# Design review: a minibinder for holo-[acyl-carrier-protein] synthase

Target, holo-[acyl-carrier-protein] synthase: MIYGIGLDITELKRIASMAGRQKRFAERILTRSELDQYYELSEKRKNEFLAGRFAAKEAFSKAFGTGIGRQLSFQDIEIRKDQNGKPYIICTKLSQAAVHVSITHTKEYAAAQVVIERLSS

Starting binder: FKSPFDVLDGDFTPEEIDFFMDYWFELLDAYSAGDEAEFNRILAEFKGKASPELYAKMVLYFAAN

Predicted starting complex, target first:
């Protein structure tokens, strides 16, 4: 049963501007594990990665139903990849649910869609 | 409630959106830490620089979230 669905689209230029103006911007968005991956990337790929993760976490917060705030922070949400390279989400605030995520980008935008399923019978 | 960009629907310039987002992150950090004094200090600074309409959107975000 679908609990929630979320979609977000974000401009790469806006993310790049924020990252350039806010010294801790990536640290605010990314978990420690994601930061380790982020720091290994070229500057172009860093921006795409950060924008994609921002979009994915915003989409998740919409599917979760609260937005980012008191109940749900960026640090509660981690995007990982399975053995086939498929992204998936780990969230500390969520139990007995399956989370599906898709992330894409163009030269100008990153977009993500999230579906949260309750694992009930 | 939702993303900050959802709250900012309407006729805001890119400059206003960037300005909002800069303060939003600072407010969010204080909010998540439970540091009400720092949250209120940053919010007062934003109020002093933002248009009434933009300020209302910031207040709406944190009231909803």
């Amino acid at each position: 049963m679908i609990y929630g669905i979320g979609l977000d689209i974000t401009e790469l230029k806006r993310i790049a501007s924020m990252a350039g103006r806010q010294k801790r911007f990536a640290e605010r968005i990314l978990t420690r594990s994601e930061l380790d991956q982020y720091y290994e990337l070229s500057e172009k790929r860093k921006n795409e990665f950060l924008a994609g993760r921002f979009a994915a976490k915003e989409a998740f917060s919409k599917a979760f139903g609260t937005g980012i705030g008191r109940q749900l922070s960026f640090q509660d949400i981690e995007i990982r990849k399975d053995q086939n390279g498929k992204p998936y989400i780990i969230c500390t605030k969520l139990s007995q649910a399956a989370v599906h995520v898709s992330i894409t980008h163009t030269k100008e935008y990153a977009a993500a869609q999230v579906v949260i399923e309750r694992l009930s019978s | 409630f939702k993303s900050p960009f959802d709250v900012l629907d309407g006729d805001f310039t890119p400059e206003e959106i960037d300005f909002f987002m800069d303060y939003w992150f600072e407010l969010l950090d204080a909010y998540s830490a439970g540091d009400e004094a720092e949250f209120n200090r940053i919010l007062a600074e934003f109020k002093g620089k933002a248009s009434p309409e933009l300020y209302a959107k910031m207040v709406l975000y944190f009231a909803a979230n």

Every structure and outcome below reflects a computed view of the interface, and none was measured in a lab.

1. The first candidate carried D22->E and W24->Y in helix 1. Binder D22 had grazed target R21 and Q22, while W24 rested against target F74. The variant showed essentially unchanged predicted binding and was not kept. E22 only brushed target Q22, and Y24 target I68 and F74. Binder F25 picked up contact with F74, perhaps compensating for the smaller ring.

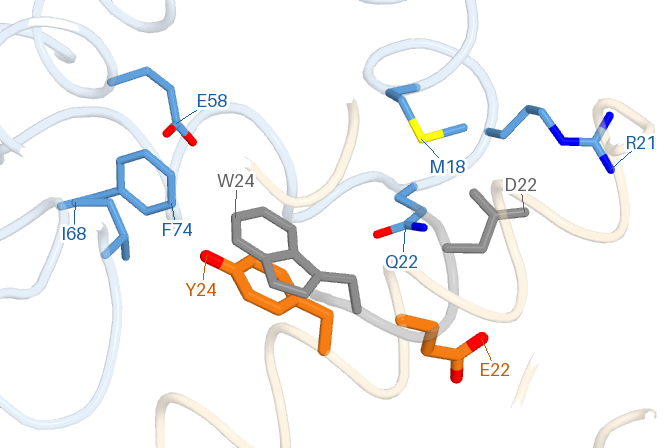
W24->Y and D22->E, with old side chains in gray, new ones in orange, and target residues including R21, Q22, I68 and F74 in blue. Only one of the repeated predictions is pictured each time, with dashes for its possible hydrogen bonds; the text follows the consensus of the predictions, so the two can differ.

2. K2->R changed a binder loop residue with no lasting target contact, and E26->M replaced a helix 1 salt bridge partner of target R28. The pair seemed binding-neutral in the prediction and was set aside. Neither new side chain engaged the target. The bridge was probably dispensable, possibly because binder D29 also paired with R28.

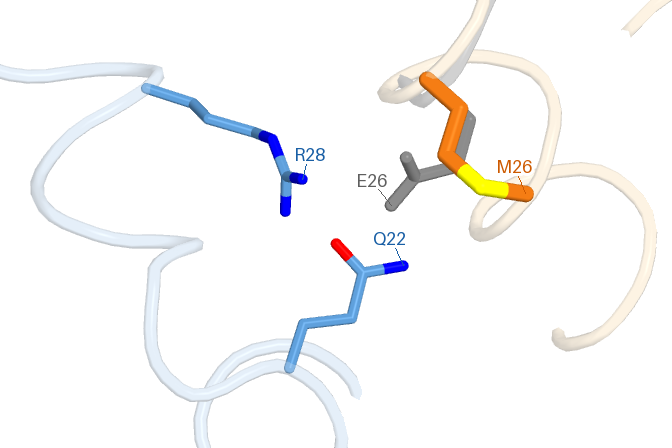
E26->M beside target Q22 and R28.

3. K2->S came with I17->V in helix 1, where the isoleucine had lightly touched target R14. Predicted binding moved in neither direction, so the starting design stayed. Binder S2 now lay against target K62 and V17 against R14, but these small side chains apparently added too little to matter.

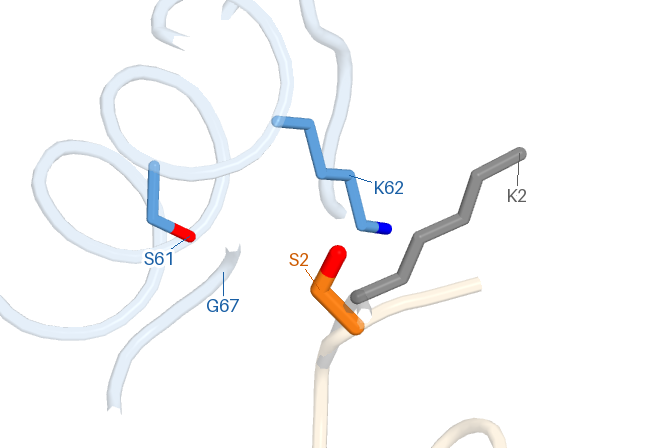
K2->S with target S61, K62 and G67.

4. This candidate combined F1->M, K2->E and Y31->R. Binder F1 had skimmed the target's G65–G67 loop, while Y31 met target G69 and hydrogen-bonded to R70. The variant showed about the same modelled binding and was dropped. M1 settled onto the loop, E2 just reached target K62, and R31 lay against the like-charged R70. Small gains and losses may have cancelled.

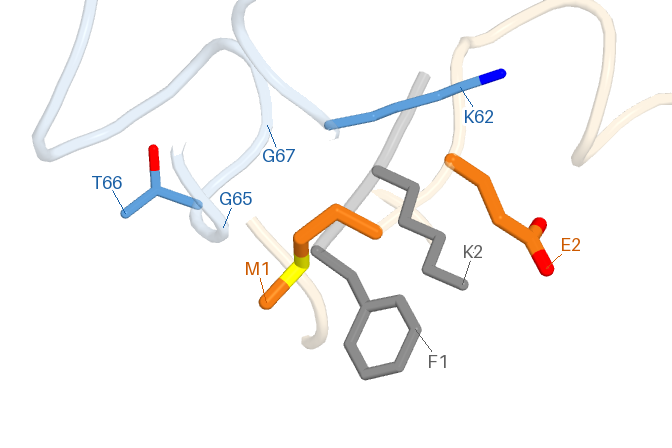
F1->M and K2->E near target K62, G65, T66 and G67.

5. F1->P was paired with S32->Q in helix 1. Both old residues had made only glancing contact, F1 with target G65–G67 and S32 with target G69. The pair seemed to help predicted binding greatly, and this became the best design so far. P1 nestled against target K62 and G65–G67. Q32 hydrogen-bonded to the target backbone at G69 and L72 and contacted S73. The longer amide plausibly reached backbone groups that serine could not, although neither edit was tested alone.

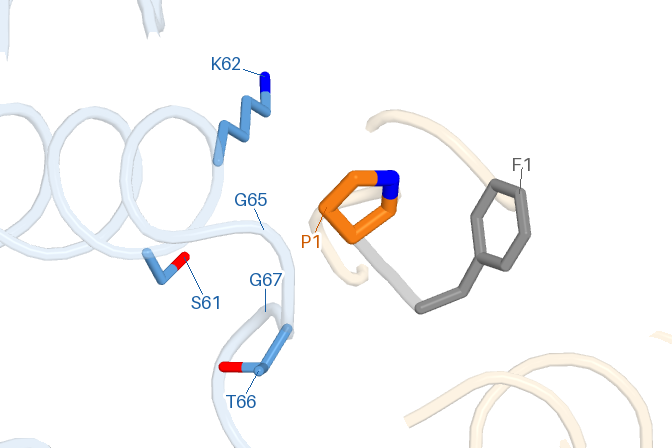
F1->P with target S61, K62 and the G65–G67 loop.

6. D6->E lengthened a binder loop acid that bridged to target K62 near target D8, and E36->D shortened a helix 2 acid with no regular partner. The computed direction of binding was flat, and neither edit was retained. E6 kept both the bridge and the like-charged neighbour, while D36 grazed target R70, so the charge balance probably changed little.

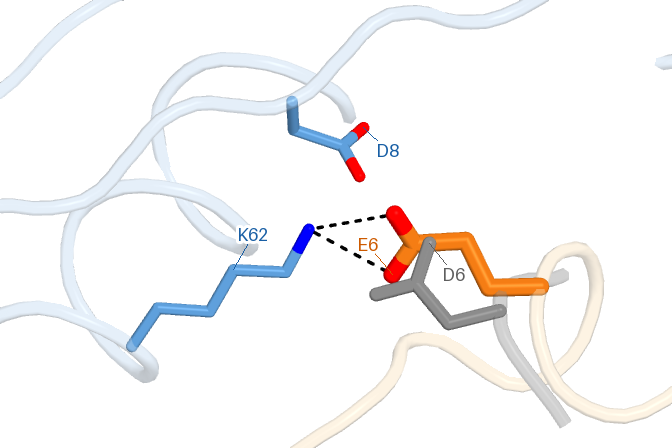
D6->E with target D8 and K62.

7. Next came I17->T and Y61->F. Binder I17 had leaned on target R14, and Y61 in helix 3 had hydrogen-bonded to the backbone of target I68. The variant showed reduced predicted binding and was discarded. T17 still met R14, but F61, lacking the hydroxyl, only brushed I68. That lost bond was the likelier cause, despite a new one from binder N65 to the backbone of target T66.

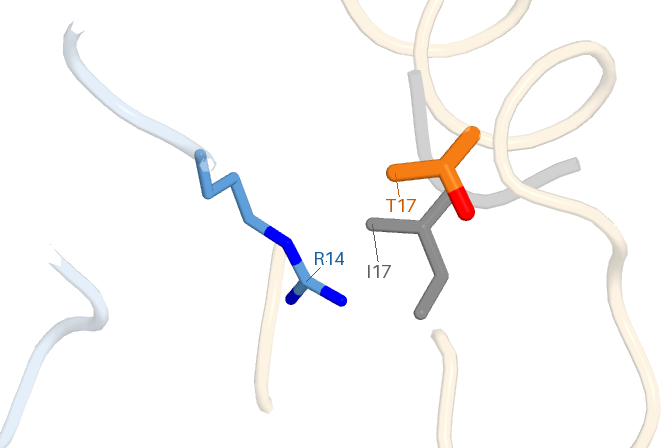
I17->T beside target R14.

8. P1->M and Y31->R replaced the proline lying against target K62 and G65–G67 and the tyrosine against target G69 and R70. Together they seemed neutral for modelled binding and were not adopted. M1 kept T66 and G67, and R31 kept R70. Proline thus appeared replaceable, hinting that binder Q32 mattered more in candidate 5.

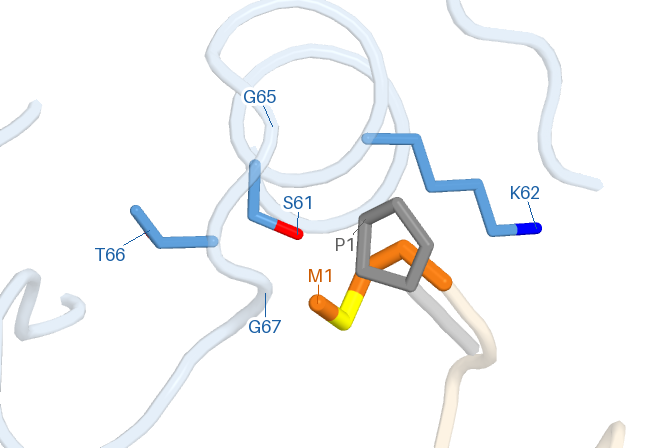
P1->M near target S61, K62, G65, T66 and G67.

9. D6->E, at the bridge to target K62, was combined with L28->F in helix 1, where leucine had sat against target I68 and F74. Predicted binding went sharply downward, and the candidate was rejected. E6 held its bridge, but F28 met target I68, G69 and S73. Binder Q32 lost its packing with G69 and its bond to target L72, and binder I17 left target R14. Since E6 had been tolerated earlier, the likely cause was the bulky ring crowding Q32.

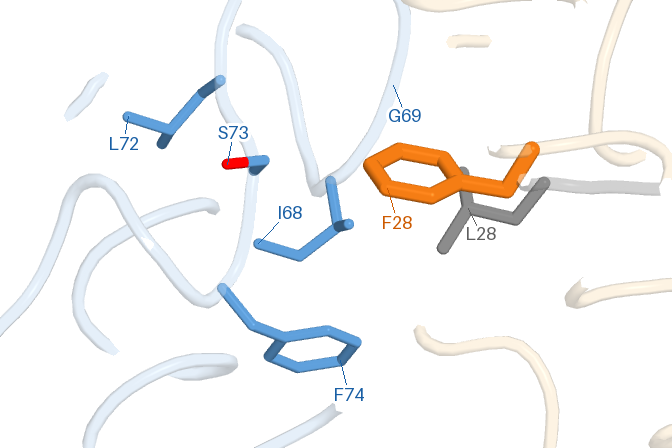
L28->F among target I68, G69, L72, S73 and F74.

10. S3->E and I17->Y altered a loop serine resting on target E58 and the isoleucine on target R14. The variant showed weaker computed binding and was not kept. Y17 still contacted R14. E3 lay against target E58 and K62, and binder P1 lost its contact with K62. Repulsion between the two acids was a plausible cause, though the tyrosine may have contributed.

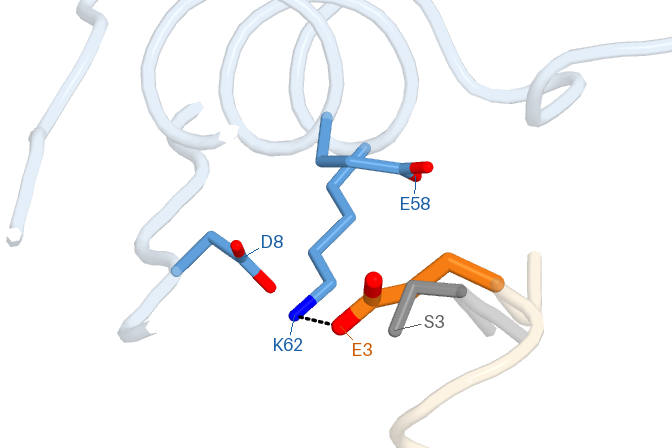
S3->E with target D8, E58 and K62.

11. I17->E and W24->Y changed the binder residues facing target R14 and F74, respectively. They seemed to leave predicted binding where it was, and the best design so far stood. E17 formed a salt bridge with R14, while Y24 only skimmed target E58, I68 and F74. The new bridge may have offset looser aromatic packing, or both effects may have been small.

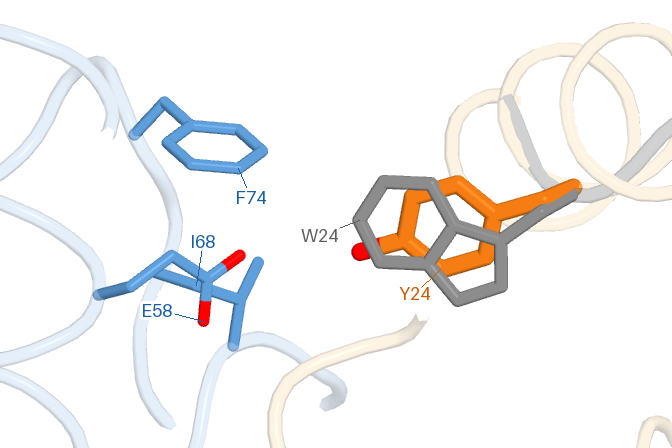
W24->Y near target E58, I68 and F74.

12. D6->E, facing target K62, was tried with Y61->H, at the hydrogen bond to the target's I68 backbone. The predicted direction was downward, so both were left out. E6 kept its bridge, H61 scarcely reached I68, and binder P1 lost K62. Binder N65 bonded to the I68 backbone instead, but as in candidate 7, it apparently could not stand in for the tyrosine.

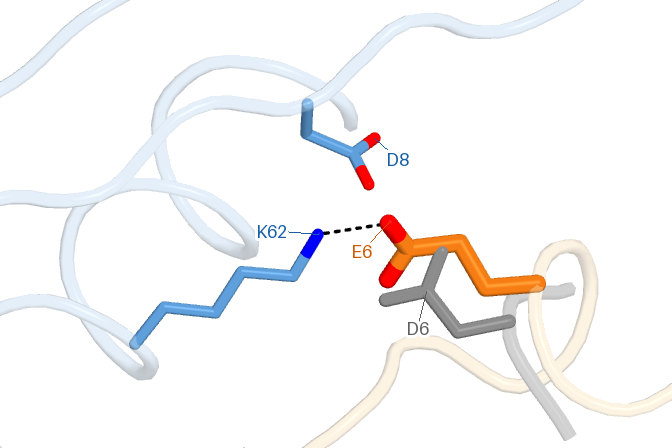
D6->E beside target D8 and K62.

13. This candidate carried D22->E and A64->N. Binder D22 by now bridged to target R21 and hydrogen-bonded to target Q22, while A64 in helix 3 grazed target T66. The variant showed similar expected binding and was set aside. E22 kept the bridge and rested on Q22, and N64 remained peripheral, which probably explained the lack of change.

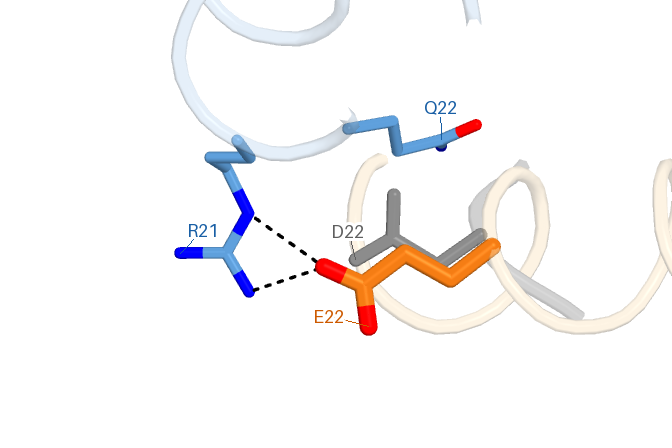
D22->E with target R21 and Q22.

14. D18->S joined D22->E in helix 1. Both aspartates had formed salt bridges with target R21, with D18 adding a backbone hydrogen bond there and D22 a bond to target Q22. The pair seemed to help predicted binding, and both were carried forward. S18 lay against R21 and hydrogen-bonded to Q22, which E22 now only brushed. Binder F5 gained target I15 and binder L8 a backbone bond with target R14, although binder L28 lost target F74 and N65 its backbone bond to target R70. With D22->E twice part of neutral candidates, the small serine probably allowed a better fit.

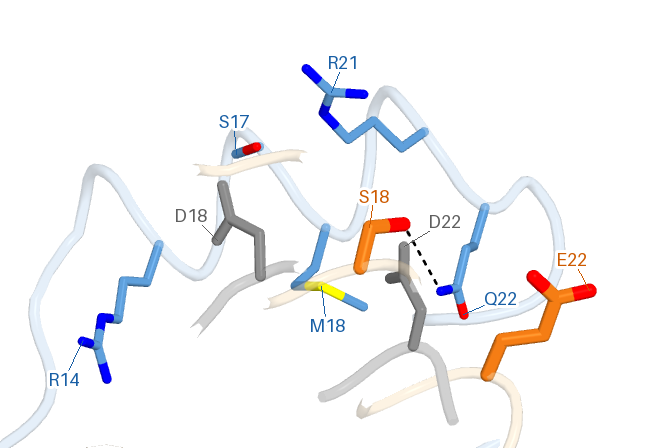
D18->S and D22->E with target R14, S17, M18, R21 and Q22.

15. K2->Y, L8->D and M21->V came together. Binder K2 had grazed target K62, L8 had made the backbone bond with target R14, and M21 in helix 1 had pressed against target M18. Modelled binding fell steeply, and none was kept. Y2 brushed target E58, the new aspartate bridged to R14, and V21 still met M18. However, binder P1, F5 and I17 lost target K62, T10 and R14, respectively. A shifted loop or the shorter, branched valine may have unseated the binder.

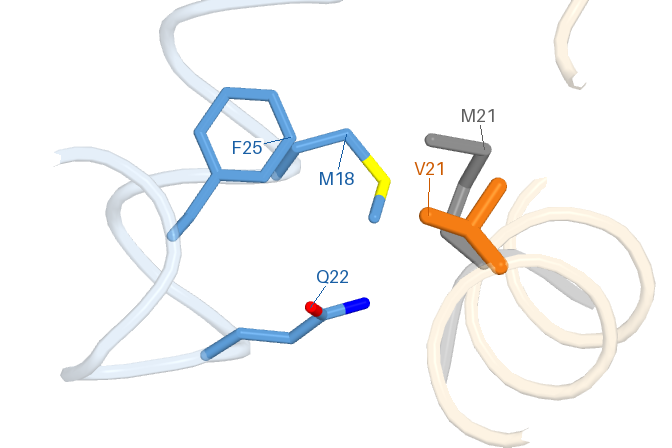
M21->V near target M18, Q22 and F25.

16. P1->I and W24->E replaced the proline at target K62 and G65–G67 and the tryptophan on target F74. The variant showed greatly reduced predicted binding and was dropped. I1 kept those partners except G67, whereas E24 made no lasting contact. Since tyrosine had been tolerated at position 24, swapping an aromatic ring for a charge beside a hydrophobic patch was the likelier problem.

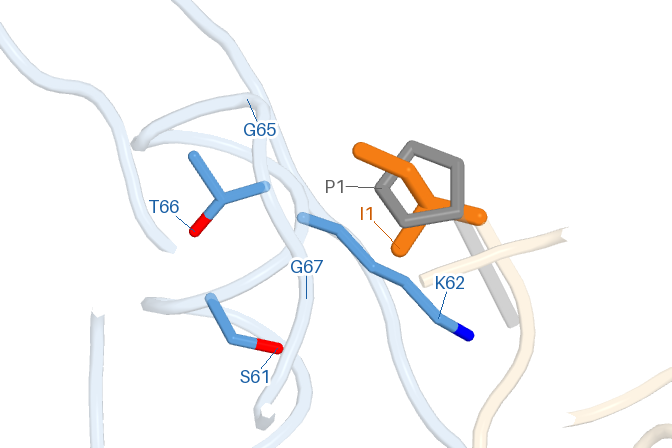
P1->I with target S61, K62 and the G65–G67 loop.

17. K2->I, Y31->R and E36->D were combined. Binder K2 had lightly touched target K62, Y31 had lain on target G69 and R70, and E36 had lacked a partner. The set seemed to help computed binding and became the best design so far. I2 skimmed target E58 and K62, R31 lay against R70 with D36 nearby, and binder S3 gained a hydrogen bond to target D8. The contacts did not clearly explain the gain, and both Y31->R and E36->D had appeared in neutral candidates.

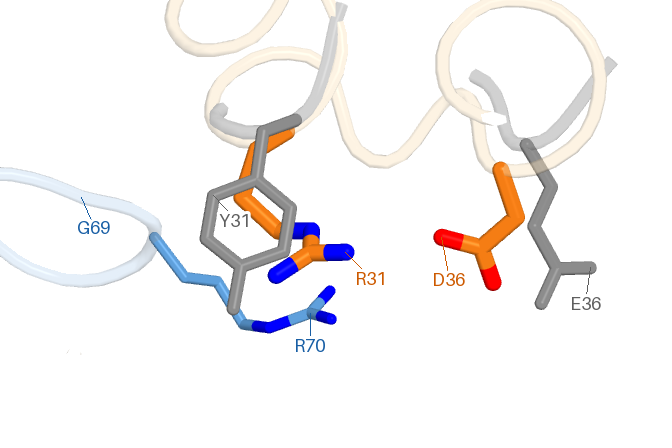
Y31->R and E36->D beside target G69 and R70.

18. P1->L, at target K62 and G65–G67, came with D29->W in helix 1, where the aspartate had bridged to target R28. Predicted binding headed far downward, and the edits were rejected. L1 lost G67, W29 found no stable partner, and binder S3 lost its bond to target D8. Binder E22 paired with R28 instead, apparently without making up for D29, though the leucine may have shared the blame.

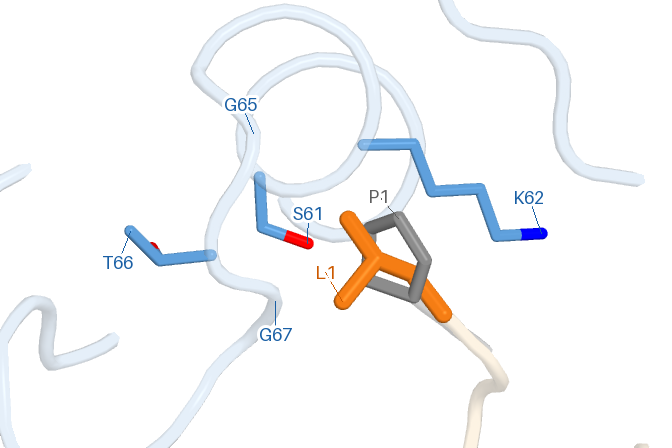
P1->L near target S61, K62, G65, T66 and G67.

Candidate 17 was the best overall, with far better predicted binding than the start. It carried F1->P, K2->I, D18->S, D22->E, Y31->R, S32->Q and E36->D.

Final binder: PISPFDVLDGDFTPEEISFFMEYWFELLDARQAGDDAEFNRILAEFKGKASPELYAKMVLYFAAN

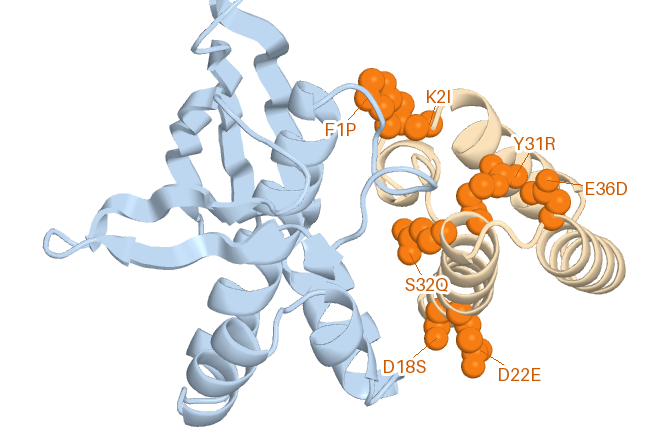
The final complex, with the target in pale blue, the binder in pale orange, and side chains that differ from the start as orange spheres.

The predictions favored a hydrophobic face on binder helix 1: M21 against target M18, an aromatic at 24 against target F74, binder F25 against target F25, R28 and I29, and leucine at 28 against target I68. Around it they favored polar side chains of suitable reach: serine at 18 for target Q22, aspartate at 29 for target R28, glutamine at 32 for the target backbone at G69 and L72, and tyrosine at 61 for that of I68. In the binder's opening loop, P1 covered target G65–G67, a small polar S3 fitted by target D8 and E58, F5 lay on target I15 and F54, and an acid at 6 paired with target K62.

Because edits always came in groups, the cautions remained inferences. The predictions favored avoiding an acid at binder position 3 or 24, a bulky ring at 28 or 29, and loss of the tyrosine hydroxyl at 61. Isoleucine or leucine at 1, and the combination of Y2, D8 and V21 in the binder, appeared only in candidates with much weaker predicted binding.